# A minibinder against a bacterial polyketide cyclase

The binder covers a surface of this polyketide cyclase where helices rich in leucine, phenylalanine and alanine lie beside β-strands. The lining is largely hydrophobic, with arginine and lysine side chains along its borders.

Target sequence: MAHARETVDGTKSQQEAFDYLADFSNTAHWDPGIVRAEKLTDGPIGVGTQFRVEANFMGRTTPLVYVMTAYEPPSRFVVSGENSTVTSLDEITVEAVGDGSRVTYDAELTLKGAAKLFDPLLGLAFGRIADKAIAGLRKALNP

Starting binder sequence: MAAILAVFFEELGERAKRVNEKIAAEFVARFPKEFPEHAEDIDDEEFLSLALKYFRKFLREKRKQ

The predicted pose of the binder on its target:
């Protein structure tokens, strides 16, 4: 299992930052590891909303389906992603700071089955990937 | 956030399906030592690519034993 918790200040208001991030299809715009993201479920975003997120590595793509498991506008949401190899858990909180906002992104990745044997390699890689995603998040929150 | 690692570990896991716990543990113990002290200087995709390349080489060496 690997875990990262990072805080980013931005110029978007609490409501604007929350709405942008809670629409998880926007991850394709700020996370450099994501090539496509789309909402799978109809209706407004809330608990039970699903997103398909596609990552690319060396010309290969893999989808994860994320399910929103907590939705507390304008301050907090949780999405849980899964495929046959990994489980991902992302908690996002948003605070108002003056006219802007402070976003805390808490990400956890867990390997499944035989892949658990490679946990030390996950530990080596996770921080690097998270740092790049947070840099993209910072840019998106400070347009 | 870390969805690119899902792709990486799917690739690694598919190649690892036919290895036992001893082989996987040996790779994990050796891989950090095979990277030079400049590992932080390379791009993340290059880092993951090198890890896969080394794992493939490691498996070929084990099959010759």
């Amino acid at each position: 299992m690997a875990h990262a918790r990072e805080t980013v200040d931005g110029t978007k208001s609490q409501q604007e930052a929350f709405d942008y991030l809670a629409d998880f299809s926007n991850t394709a715009h700020w996370d450099p590891g994501i090539v496509r993201a789309e909402k799978l479920t109809d209706g407004p975003i809330g608990v039970g909303t699903q997103f398909r997120v596609e990552a690319n590595f060396m010309g290969r793509t893999t989808p994860l389906v994320y399910v929103m498991t907590a939705y507390e506008p304008p301050s907090r949401f949780v999405v849980s992603g899964e495929n046959s190899t990994v489980t991902s858990l992302d908690e996002i909180t948003v605070e108002a700071v003056g006219d802007g906002s402070r976003v805390t992104y808490d990400a956890e990745l867990t390997l499944k089955g035989a892949a658990k044997l490679f946990d030390p390699l996950l530990g080596l890689a996770f921080g690097r990937i998270a740092d790049k995603a947070i840099a993209g998040l910072r840019k998106a929150l400070n347009p | 956030m870390a969805a690119i690692l899902a792709v990486f570990f799917e690739e690694l896991g598919e190649r690892a399906k036919r290895v036992n716990e001893k082989i996987a543990a040996e790779f994990v113990a050796r891989f950090p030592k095979e990277f030079p002290e400049h590992a932080e200087d390379i791009d993340d995709e290059e880092f993951l690519s090198l890890a896969l390349k080394y794992f493939r080489k490691f498996l070929r060496e084990k099959r010759k034993q």

Structures and outcomes alike are in silico predictions from a model, and none has been measured.

The binder has three helices. Its N-terminus and first helix lie between the target's strands and helices, the second helix runs over the target's L117 to L124, and the third reaches from the target's F57 to R128. Mutations are all in the binder, and each mutant is compared with its parent, the best design so far.

## G13M + F27Y + F47W

G13M + F27Y + F47W makes predicted binding stronger. G13, in the first helix, has no steady contact, whereas methionine reaches the target's T85, A114, A115 and F118. In the second helix, Y27 keeps the phenylalanine's contact with target F118. In the third, W47 adds target L121 to the L124, A125 and R128 that F47 touches. Covering more nonpolar surface plausibly helps, although no single mutation can take the credit. This mutant becomes the parent.

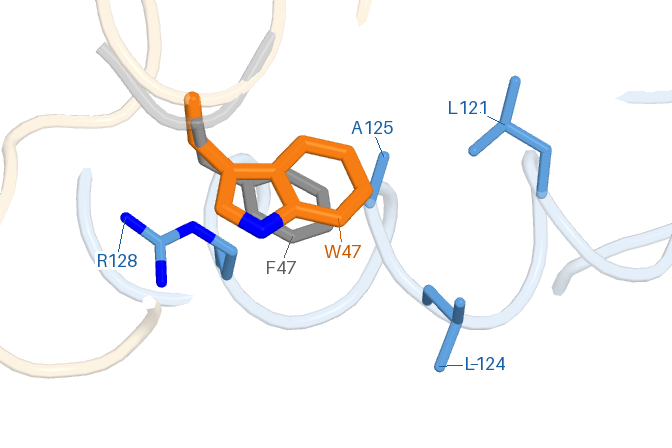
F47W beside target L121, L124, A125 and R128, with the old side chain gray, the new one orange and target residues blue. In every panel, a dashed line is a polar contact in that particular model; the text follows the consensus of the predictions, so the two can differ.

## E21D + W47F + L52P

With E21D + W47F + L52P, predicted binding is far weaker, and the model cannot place the binder reliably. In the parent, E21 lies against target L117, W47 covers the helical patch around target L124, and L52 only grazes target F57 and M58. Phenylalanine is tolerated at 47 in the starting design, so suspicion falls more on proline, which lacks a backbone NH and may break the third helix. The parent is retained.

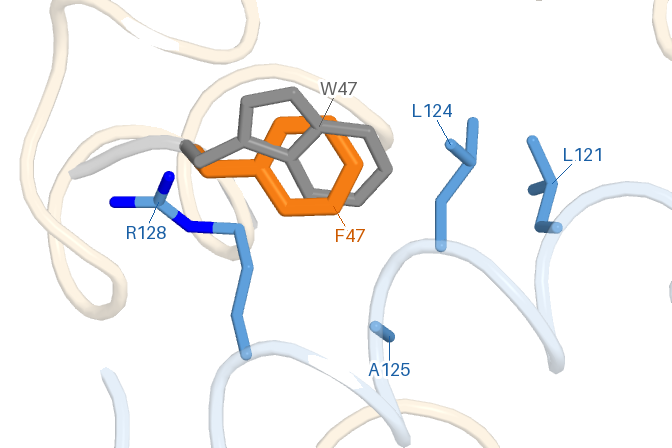
W47F with target L121, L124, A125 and R128.

## W47E

Predicted binding is weaker for W47E. The tryptophan rests on target L121, L124, A125 and R128, while glutamate finds no lasting partner. The preceding binder loop also changes its contacts: A39 and I42 lose their backbone hydrogen bonds to target R128, although D41 gains a salt bridge to it. A carboxylate seems a poor cover for this mostly nonpolar patch, and W47 stays.

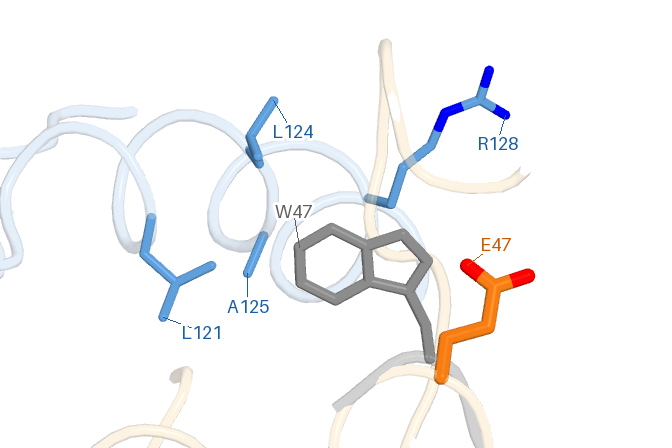
W47E with target L121, L124, A125 and R128.

## M13Y + V28I

M13Y + V28I weakens predicted binding. Y13 still meets target T85, A114 and A115, but loses the methionine's contact with target F118. In the second helix, I28 touches target F118 and P120 just as valine does. A rigid ring may fit less well than a flexible chain at 13, though the isoleucine could also be responsible. Neither mutation is kept.

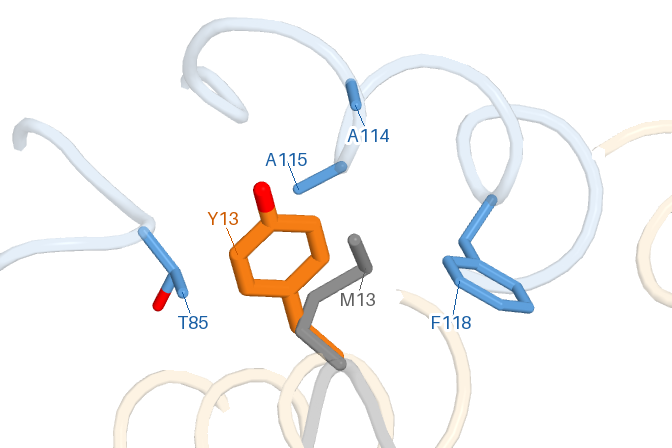
M13Y with target T85, A114, A115 and F118.

## D44E + W47L

The pair D44E + W47L gives stronger predicted binding. At the start of the third helix, E44 remains against target R128, I129 and K132, keeping the aspartate's salt bridge to K132 but not that to R128. L47 covers only target L124 and A125, less than tryptophan does.

The binder's neighboring residues make up ground: F31 reaches target L124, L48 reaches target A125, and D43 forms a salt bridge with target K132. The smaller leucine may let the surfaces settle together, but its effect is not isolated. Both mutations pass into the new parent.

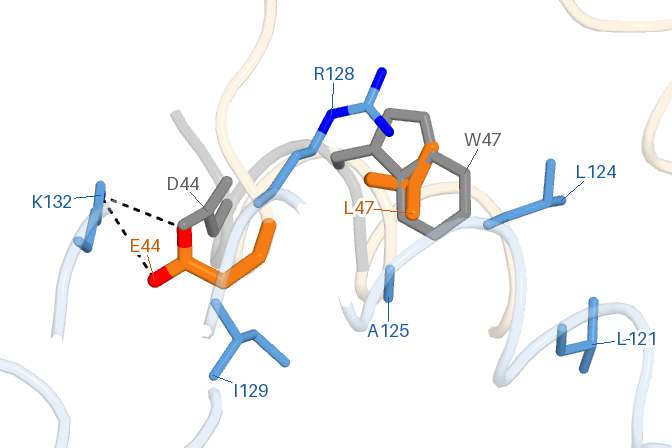
D44E and W47L with target L121, L124, A125, R128, I129 and K132.

## E21K + E45Q + L47E

Predicted binding becomes much weaker with E21K + E45Q + L47E. K21 all but loses the glutamate's contact with target L117. Q45 exchanges contact with target F57 for a hydrogen bond to the backbone of target N56. E47 forms a salt bridge with target R128 but leaves target L124 and A125. As W47E also suggests, losing nonpolar cover at 47 probably costs something, though the other mutations may share the blame. The parent stands.

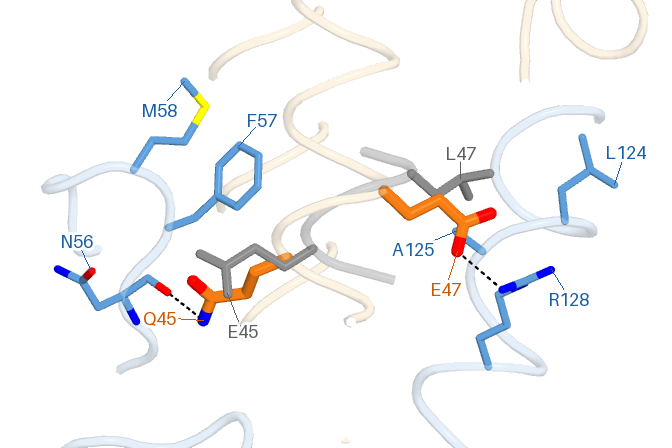
L47E and E45Q with target N56, F57, M58, L124, A125 and R128.

## L48M

L48M leads to far weaker predicted binding. In the third helix, leucine spans target F57 and A125, whereas methionine retains only F57. Both side chains are hydrophobic, so shape is the likely difference: branched leucine may fill a gap that a linear chain cannot. The contacts alone hardly explain so large a loss. L48 is kept.

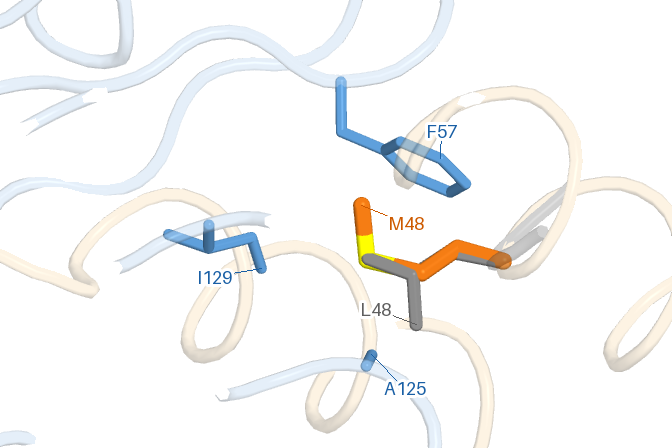
L48M with target F57, A125 and I129.

## E10T + A24H

For E10T + A24H, predicted binding is far weaker, and no dependable complex emerges. In the parent, E10 hydrogen-bonds to target T62, and A24 in the second helix sits against target L117 and F118. Histidine may be too bulky for the space a methyl group occupies, while β-branched threonine is less favorable in a helix than glutamate. Either could contribute, and both are discarded.

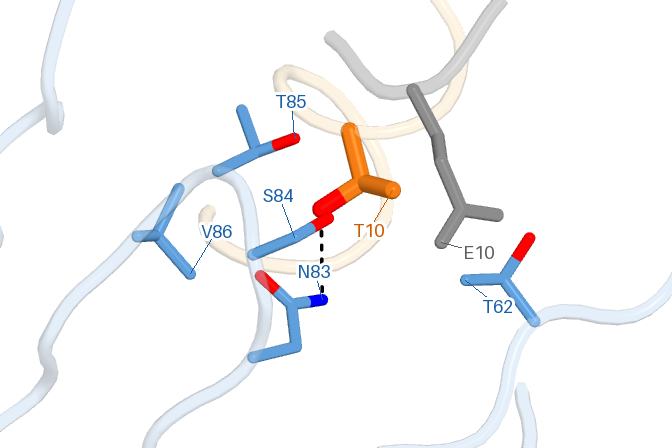
E10T with target T62, N83, S84, T85 and V86.

## E44A

E44A leaves predicted binding about the same. Alanine still touches target R128 and I129 but gives up the glutamate's salt bridge to target K132, while binder L47 gains contact with target R128. The charge at 44 therefore appears dispensable, perhaps because binder D43 is also available to that lysine. The parent keeps E44.

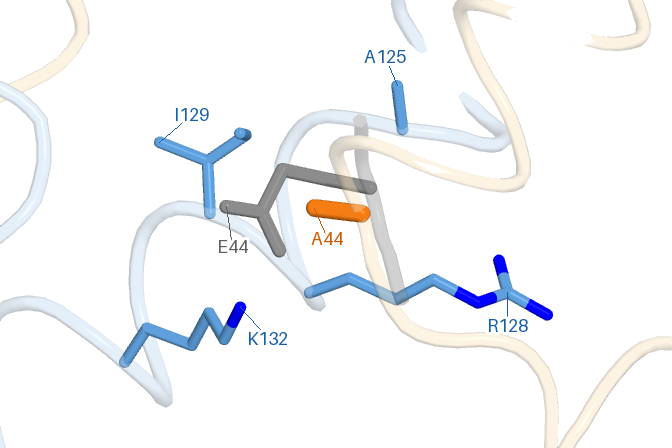
E44A with target A125, R128, I129 and K132.

## L5N + F9Y + L12F

L5N + F9Y + L12F sharply weakens predicted binding, leaving the binder's position uncertain. All three sit on the hydrophobic face of the first helix. In the parent, L5 meets target L109 and I129, F9 meets target L111, L121 and L122, and L12 meets target F118. Burying an amide or hydroxyl without a hydrogen-bond partner is costly, and a ring at 12 may crowd the site. These possibilities cannot be separated, and the parent is unchanged.

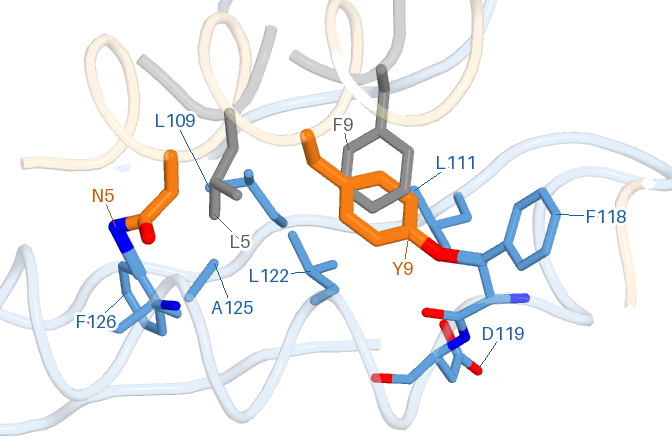
F9Y and L5N with target L109, L111, F118, D119, L122, A125 and F126.

## E10A

Predicted binding is essentially unchanged by E10A. The hydrogen bond to target T62 disappears, and alanine merely brushes target T62 and T85. That bond seems to add little, so its loss alone is unlikely to explain the result of E10T + A24H. With no gain from alanine, E10 remains.

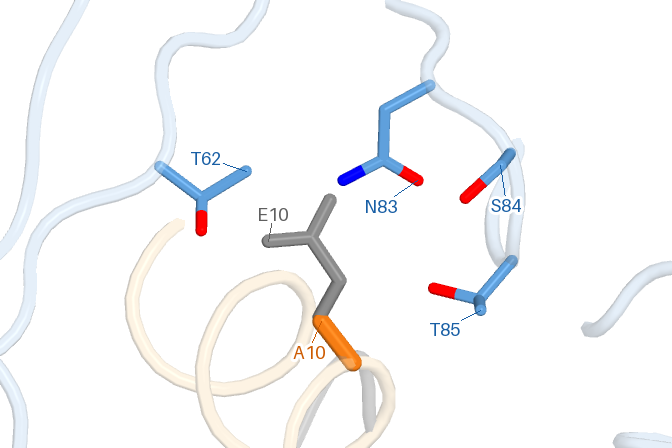
E10A with target T62, N83, S84 and T85.

## V7A

With V7A, predicted binding is weaker. From the first helix, valine touches target A55, F57, R60 and T62, while alanine reaches only F57 and T62. New polar contacts, from binder E10 to target N83 and binder E14 to target R60, do not make up the difference. The valine's methyl groups probably fill useful space against the strands, and it is retained.

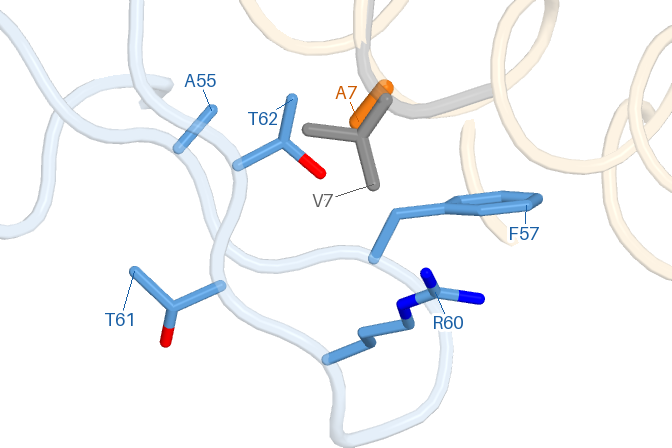
V7A with target A55, F57, R60, T61 and T62.

## M1N

M1N also gives weaker predicted binding. The N-terminal methionine nestles among target Y105, A107, A130, A133 and I134, with a backbone hydrogen bond to target D90. Asparagine leaves that pocket, touching target I34 and hydrogen-bonding to target Y66 and, through its backbone, target D31. These polar contacts appear not to repay the loss of a buried hydrophobic chain. M1 stays.

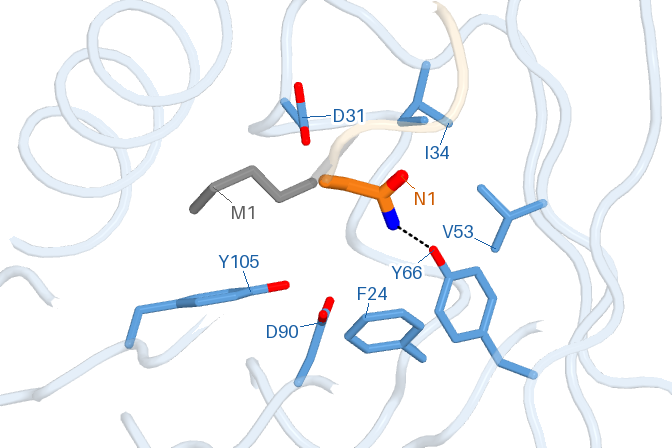
M1N with target F24, D31, I34, V53, Y66, D90 and Y105.

## F9S + E11A + L52Q

Predicted binding is much weaker for F9S + E11A + L52Q, and the model finds no convincing arrangement of the chains. Serine removes the ring that lies against target L111, L121 and L122. Alanine cannot make E11's salt bridge to target R60, and glutamine replaces a leucine at the fringe of target F57 and M58. Emptying the hydrophobic site at 9 is a plausible cause, but it is not tested alone. None is carried forward.

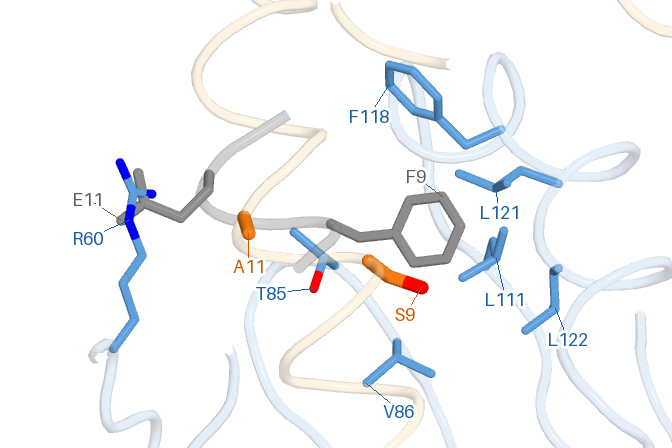
F9S and E11A with target R60, T85, V86, L111, F118, L121 and L122.

## D43K

The single mutation D43K makes predicted binding far weaker. D43, in the loop before the third helix, forms a salt bridge with target K132, whereas lysine makes no steady contact. Binder L48 also loses target A125. The reversal puts a positive charge near target K132 and R128, so repulsion may add to the cost of the lost bridge. Aspartate might also stabilize the start of the helix. The parent keeps D43.

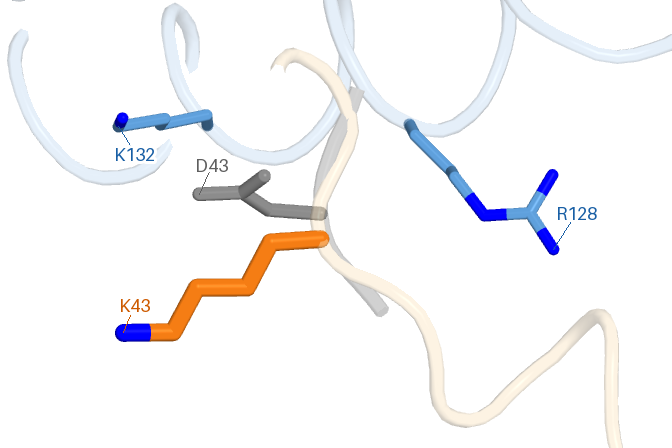
D43K with target R128 and K132.

## P32M

Predicted binding is stronger with P32M. Both side chains touch target L124 from the second helix. Elsewhere, binder E14 gains a salt bridge to target R60 and binder L47 reaches target R128, while binder F9 loses target L121. These shifts do not clearly explain the gain, but methionine may offer a more adaptable hydrophobic surface or allow a more regular helix. This mutant becomes the parent.

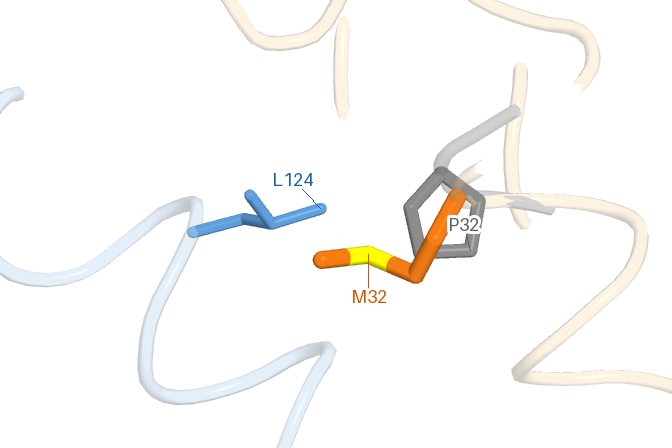
P32M with target L124.

## E14Q + M32K

E14Q + M32K results in weaker predicted binding. Neutral Q14, in the first helix, loses the salt bridge and scarcely meets target R60. K32 only skims target P120 and L124, where methionine rests on L124. Binder M1 also loses its backbone hydrogen bond to target D90. Both the lost ion pair and the poorer nonpolar contact could matter, and neither mutation is kept.

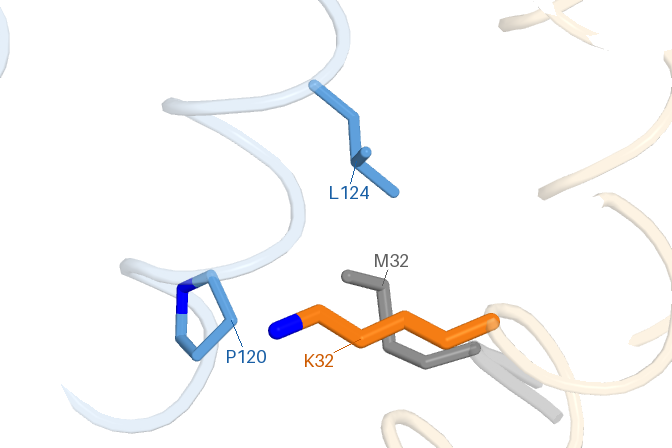
M32K with target P120 and L124.

## The resulting design

The best design overall carries G13M + F27Y + P32M + D44E + F47L. Its predicted binding is far stronger than that of the starting binder, and its interface is modelled with confidence.

Final binder sequence: MAAILAVFFEELMERAKRVNEKIAAEYVARFMKEFPEHAEDIDEEELLSLALKYFRKFLREKRKQ

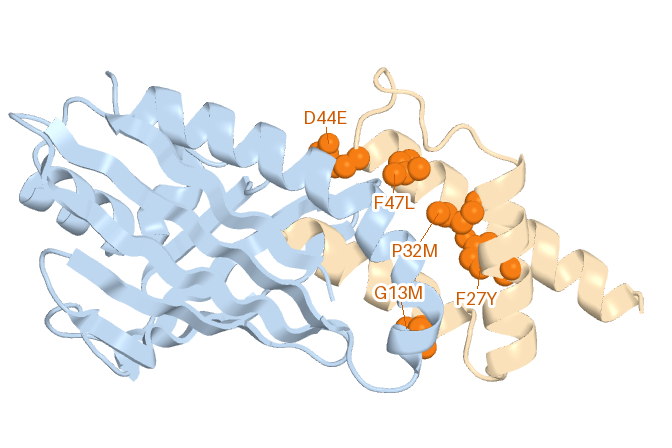
The whole final complex, with the target pale blue, the binder pale orange and side chains that differ from the start as orange spheres.

## What this target wants from a binder

The predictions favor a broad hydrophobic face with well-fitted side chains. Single mutations support methionine at binder position 1 for the pocket by target Y105, valine at 7 against the strands, and leucine at 48 between target F57 and A125. They also favor methionine over proline at 32 and a nonpolar residue at 47, both against target L124. Evidence from combined mutations is less direct, but points to leucine at 47 and to keeping binder L5, F9, L12, M13 and a small A24.

At the border, the predictions favor aspartate at binder position 43, facing target K132. Binder E11 and E14 pair with target R60, though neither is tested alone, while alanine serves about as well as glutamate at 10 or 44.

The changes to avoid, by these predictions, are a positive charge at 43, polar or smaller side chains at the hydrophobic anchors, methionine at 48 and, more tentatively, proline within the third helix.